User: The surface this antibody Fv covers takes in a helix, neighbouring strands and loops of a DUF559 domain-containing protein from an unclassified Phenylobacterium.

The target: MPRNASTAQARSLRARQTNAEAYLWAALRNRQLGGWKWRRRVGIGPFVVDFLCIEARLVIELDGAGHAERRDHDALRTAMLAAHRLRVIRFWNHVVFEGRESVCDAILAACDGERGAAPSP

The starting Fv: VH: EVQLVESGGGLVQPGGSLRLSCAASGYTFSKYVIHWVRQAPGKGLEWIGGIDPEDSVTIFSPKFKGRFTISADTSKNTAYLQMNSLRAEDTAVYYCARVDDLFYFDYWGQGTLVTVSS VL: DIQMTQSPSSLSASVGDRVTITCRASSSVIDDFLHWYQQKPGKAPKLLIYSADNLQSGVPSRFSGSRSGTDFTLTISSLQPEDFATYYCQQSFGYFTFGQGTKVEIK

How does the Fv sit there?

Expert: The heavy chain mainly meets the helix and nearby arginines, while the light chain spreads over a largely hydrophobic patch alongside. All structures here, and all verdicts on whether binding rises, falls or holds, are computed rather than measured.

H: and L: mark the heavy and light chains, each numbered sequentially; target residues have no prefix. Each trial mutates the template, meaning the best design so far.

User: H:D101 in CDR-H3 rests against R57 and makes a backbone hydrogen bond to it. L:D32 in CDR-L1 salt-bridges R39 and touches I54. Is predicted binding better with H:D101R/L:D32E?

Expert: No, worse. Both new residues keep those contacts. Placing an arginine beside R57 may be unfavourable, but this trial cannot separate the mutations.

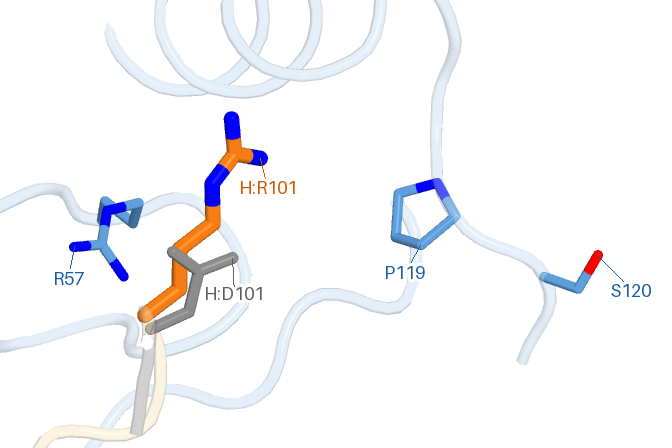
H:D101R beside R57, P119 and S120, with the old side chain gray, the new one orange and target residues blue. The close-ups each come from a single predicted structure, whose polar contacts are dashed; only those that persist from model to model count as bonds in the text.

User: H:D52 in CDR-H2 forms a salt bridge with R85. Is H:D52L a predicted improvement?

Expert: No, a large regression, with no reliable placement on the target. Leucine is similar in size but uncharged, so it probably fails as a partner for R85.

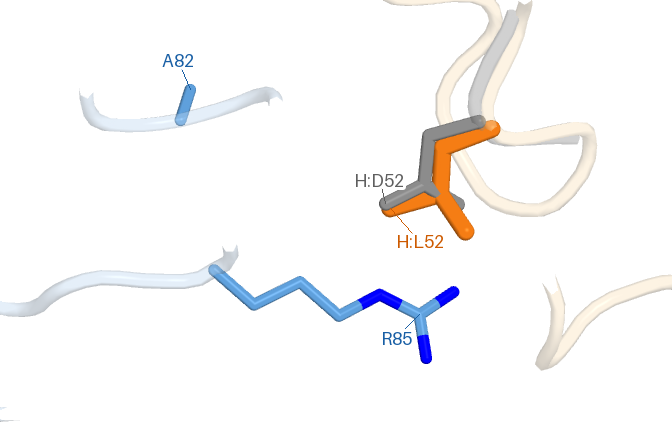
H:D52L near A82 and R85, laid onto the template's pose.

User: L:F33 in CDR-L1 lies against I54. Is L:F33Y expected to be a stronger binder?

Expert: No, far weaker, and its binding position is uncertain. Tyrosine adds only a hydroxyl, which suggests this hydrophobic contact has little tolerance for extra length or polarity.

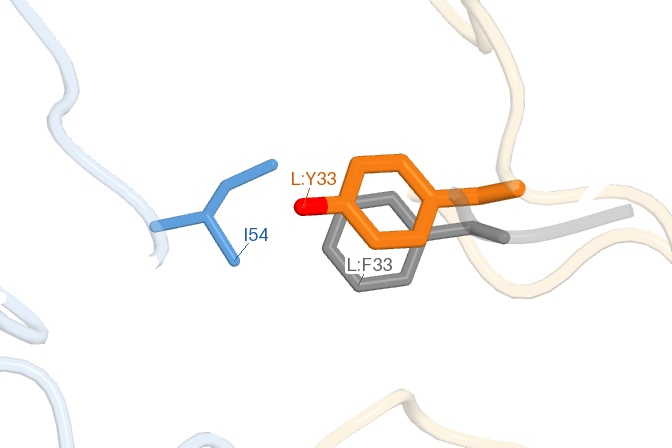
L:F33Y beside I54, overlaid on the template's pose.

User: Does H:D52E, at the aspartate that pairs with R85, give better modelled binding?

Expert: No, worse. The glutamate only grazes A82 and misses R85. H:E54 also loses its salt bridge to R85, and H:V57 leaves A83. The charge is unchanged, so the longer side chain probably disturbs the local fit.

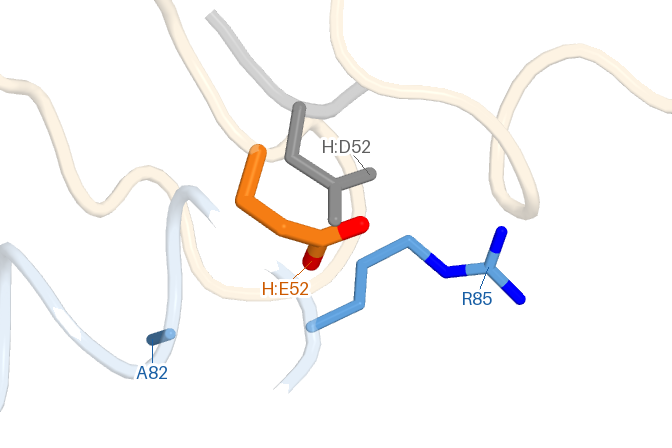
H:D52E with A82 and R85.

User: L:G94 in CDR-L3 makes a backbone hydrogen bond to H84. Is L:G94H a predicted improvement?

Expert: No, a large regression, and no convincing complex emerges. Glycine lets a backbone approach closely and bend unusually, and a side chain may prevent either.

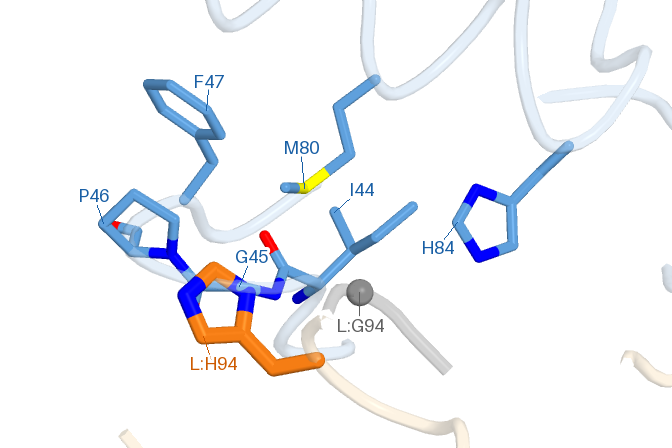
L:G94H near I44, G45, M80 and H84, laid onto the template's pose.

User: Its neighbour L:Y95 covers G45, P46 and M80. Is L:Y95S expected to bind more strongly?

Expert: No, much more weakly, with no dependable binding orientation. Serine keeps a hydroxyl but lacks the ring, which is probably what shields this nonpolar surface.

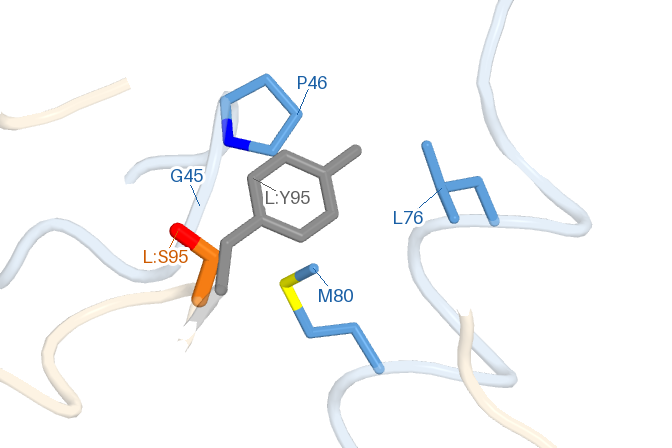
L:Y95S near G45, P46, L76 and M80, overlaid on the template's pose.

User: L:F33R replaces the ring against I54. Is predicted binding better?

Expert: No, far worse, and the Fv has no well-defined position. Arginine brings charge to a hydrophobic spot. Together with the tyrosine result, this suggests the site favours a wholly nonpolar side chain.

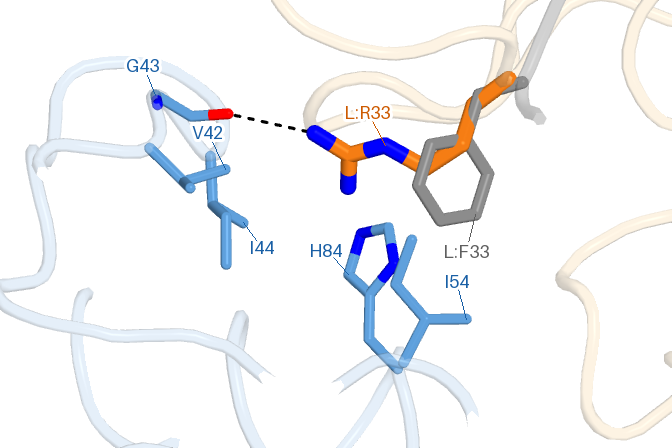
L:F33R with V42, I44, I54 and H84.

User: In CDR-H2, H:T58 brushes A79, and H:I59 sits against M80 and A83. Is H:T58I/H:I59L a predicted improvement?

Expert: Yes, an improvement, and it becomes the template. H:I58 still only brushes A79, H:L59 keeps M80 and A83, and L:S92 gains a backbone hydrogen bond to H84. Leucine may fit the helix face better, but neither mutation can be credited alone.

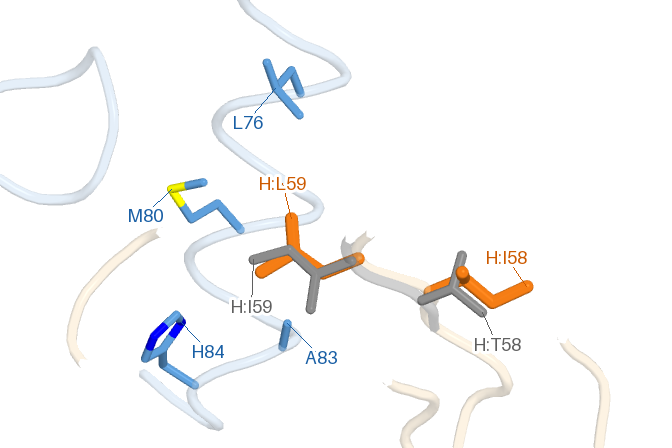
H:T58I/H:I59L near L76, M80, A83 and H84.

User: H:Y32 in CDR-H1 just reaches R85, and H:Y104 in CDR-H3 has no consistent target contact. Is H:Y32S/H:Y104G modelled as a stronger binder?

Expert: No, far weaker, without a trustworthy complex. Such marginal contacts do not explain the drop. Either ring, or both, may support the shape of the binding loops.

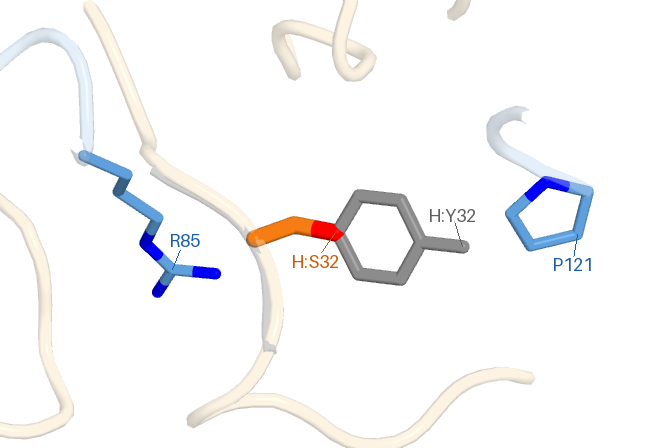
H:Y32S near R85 and P121, laid onto the template's pose.

User: H:D101 lies against R57 and bonds to it through the backbone. Is predicted binding better with H:D101R alone?

Expert: No, worse. The arginine keeps those contacts and adds a hydrogen bond to the backbone of E55, but its positive charge sits close to R57. Repulsion probably outweighs the new bond, and may also account for the result with H:D101R/L:D32E.

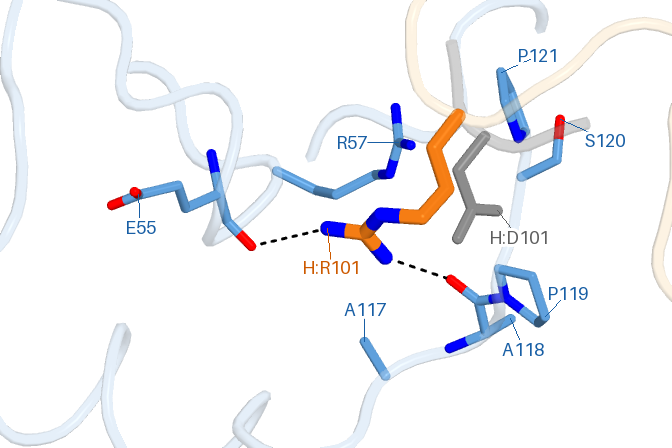
H:D101R with E55, R57 and target residues A117 to P121.

User: H:D52 still salt-bridges R85. Is H:D52E a predicted improvement on the current template?

Expert: No, a regression. This time glutamate keeps the salt bridge and presses against A82. H:V33 gains contact with A83 and L:F96 with H84, but H:V57 again loses A83. Keeping the charge pair is apparently not enough when the extra length shifts the packing.

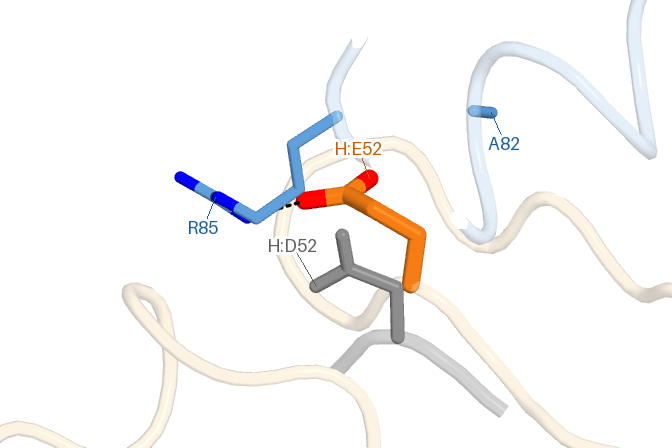
H:D52E beside A82 and R85.

User: L:S92 and L:G94 in CDR-L3 both make backbone hydrogen bonds to H84. Is L:S92Q/L:G94S expected to be stronger?

Expert: No, far weaker, and its placement is unresolved. Larger side chains may crowd the loop against H84. That fits the L:G94H result, although the glutamine could be responsible here.

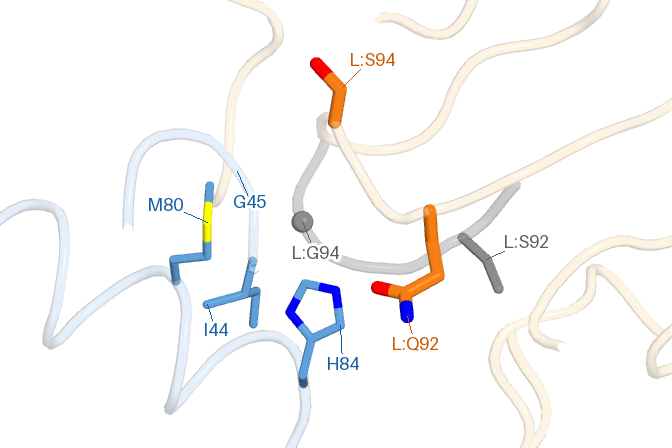
L:S92Q/L:G94S near I44, G45, M80 and H84, overlaid on the template's pose.

User: H:D101 contacts R57, while L:D32 pairs with R39 and touches I54. Is modelled binding better with H:D101H/L:D32L?

Expert: No, far worse. Histidine keeps the R57 contacts and leucine keeps I54, but the R39 salt bridge is gone. Elsewhere, L:F96 gains H84 and H:V57 loses A83. Each mutation removes an acid facing an arginine, a plausible cost that cannot be apportioned between them.

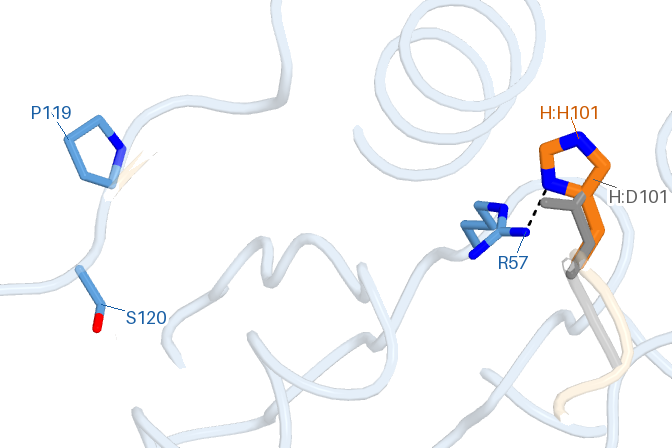
H:D101H with R57, P119 and S120.

User: L:F96 in CDR-L3 only skims H84. Is L:F96S a predicted improvement?

Expert: Yes, an improvement, and it joins H:T58I/H:I59L in the template. Serine makes no lasting target contact, H:V57 loses A79, and the L:S92 bond to H84 disappears. The contacts therefore do not explain the gain; perhaps removing the ring lets the loop settle more easily.

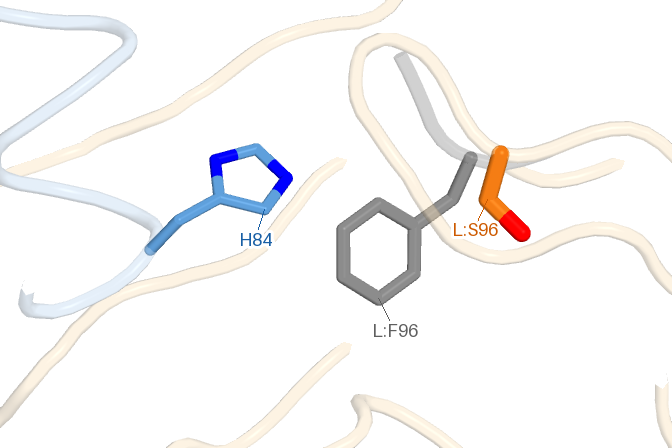
L:F96S near H84.

User: H:D52 pairs with R85, and L:I30 in CDR-L1 lies against R39 and I54. Is H:D52E/L:I30Y predicted to be stronger?

Expert: No, about equivalent, so the template stays. Glutamate salt-bridges R85 and lies along it. Tyrosine keeps R39, trades I54 for V42 and hydrogen-bonds to the backbone of R40. H:V33 gains R85, H:V57 regains A79 and H:F103 reaches I54, while L:F93 loses G43. Tyrosine may offset a cost from glutamate, but it is never tried alone, and the template differs from the earlier H:D52E trials.

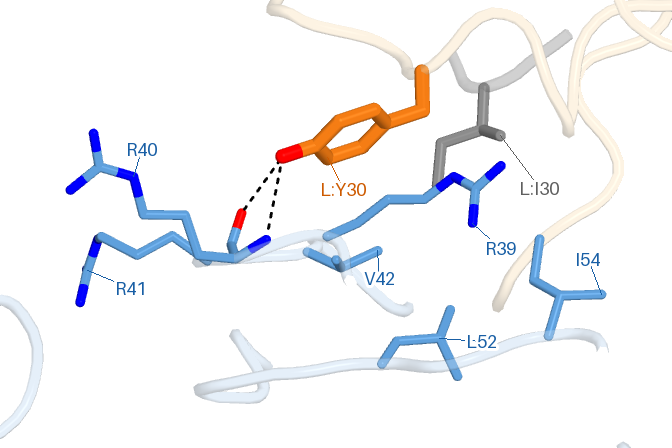
L:I30Y with R39, R40, V42 and I54.

User: Which design comes out best overall?

Expert: The one carrying H:T58I/H:I59L/L:F96S. It is predicted to bind far better than the starting Fv, with moderate confidence in the modelled interface.

Its sequence: VH: EVQLVESGGGLVQPGGSLRLSCAASGYTFSKYVIHWVRQAPGKGLEWIGGIDPEDSVILFSPKFKGRFTISADTSKNTAYLQMNSLRAEDTAVYYCARVDDLFYFDYWGQGTLVTVSS VL: DIQMTQSPSSLSASVGDRVTITCRASSSVIDDFLHWYQQKPGKAPKLLIYSADNLQSGVPSRFSGSRSGTDFTLTISSLQPEDFATYYCQQSFGYSTFGQGTKVEIK

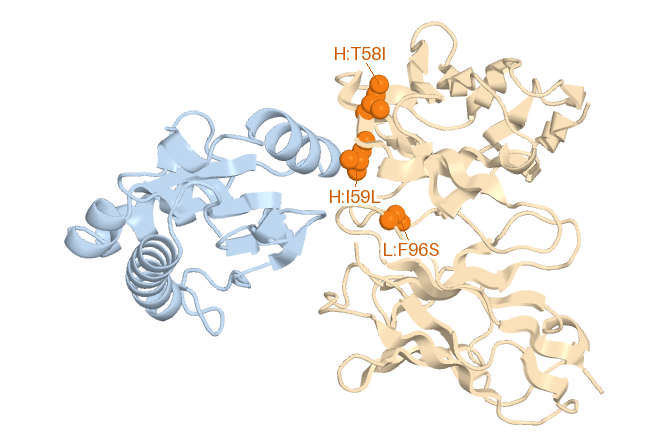
The whole final complex, with the target pale blue, the binder pale orange and the side chains that differ from the start as orange spheres.

User: What does this target want from a binder?

Expert: The predictions favour acids facing its arginines: H:D52 and H:E54 at R85, L:D32 at R39, and H:D101 beside R57. At H:D52, the short aspartate does better than glutamate or leucine when changed alone.

Between those charges, they favour nonpolar packing, with L:F33 on I54, the L:Y95 ring over G45, P46 and M80, and H:L59, accompanied by H:I58, against M80 and A83. L:F93 spans G43, I44, L52, H84 and L86, H:F103 meets H84, and H:V57 meets A82 and A83, though no trial mutates these residues. Near H84, small residues are preferred: glycine at L:G94 for the backbone hydrogen bond, and serine at L:S96.

The predictions argue against positive charge beside R57, polar replacements for L:F33, added bulk at L:G94, and removing the rings of H:Y32 and H:Y104 together, even though they hardly contact the target.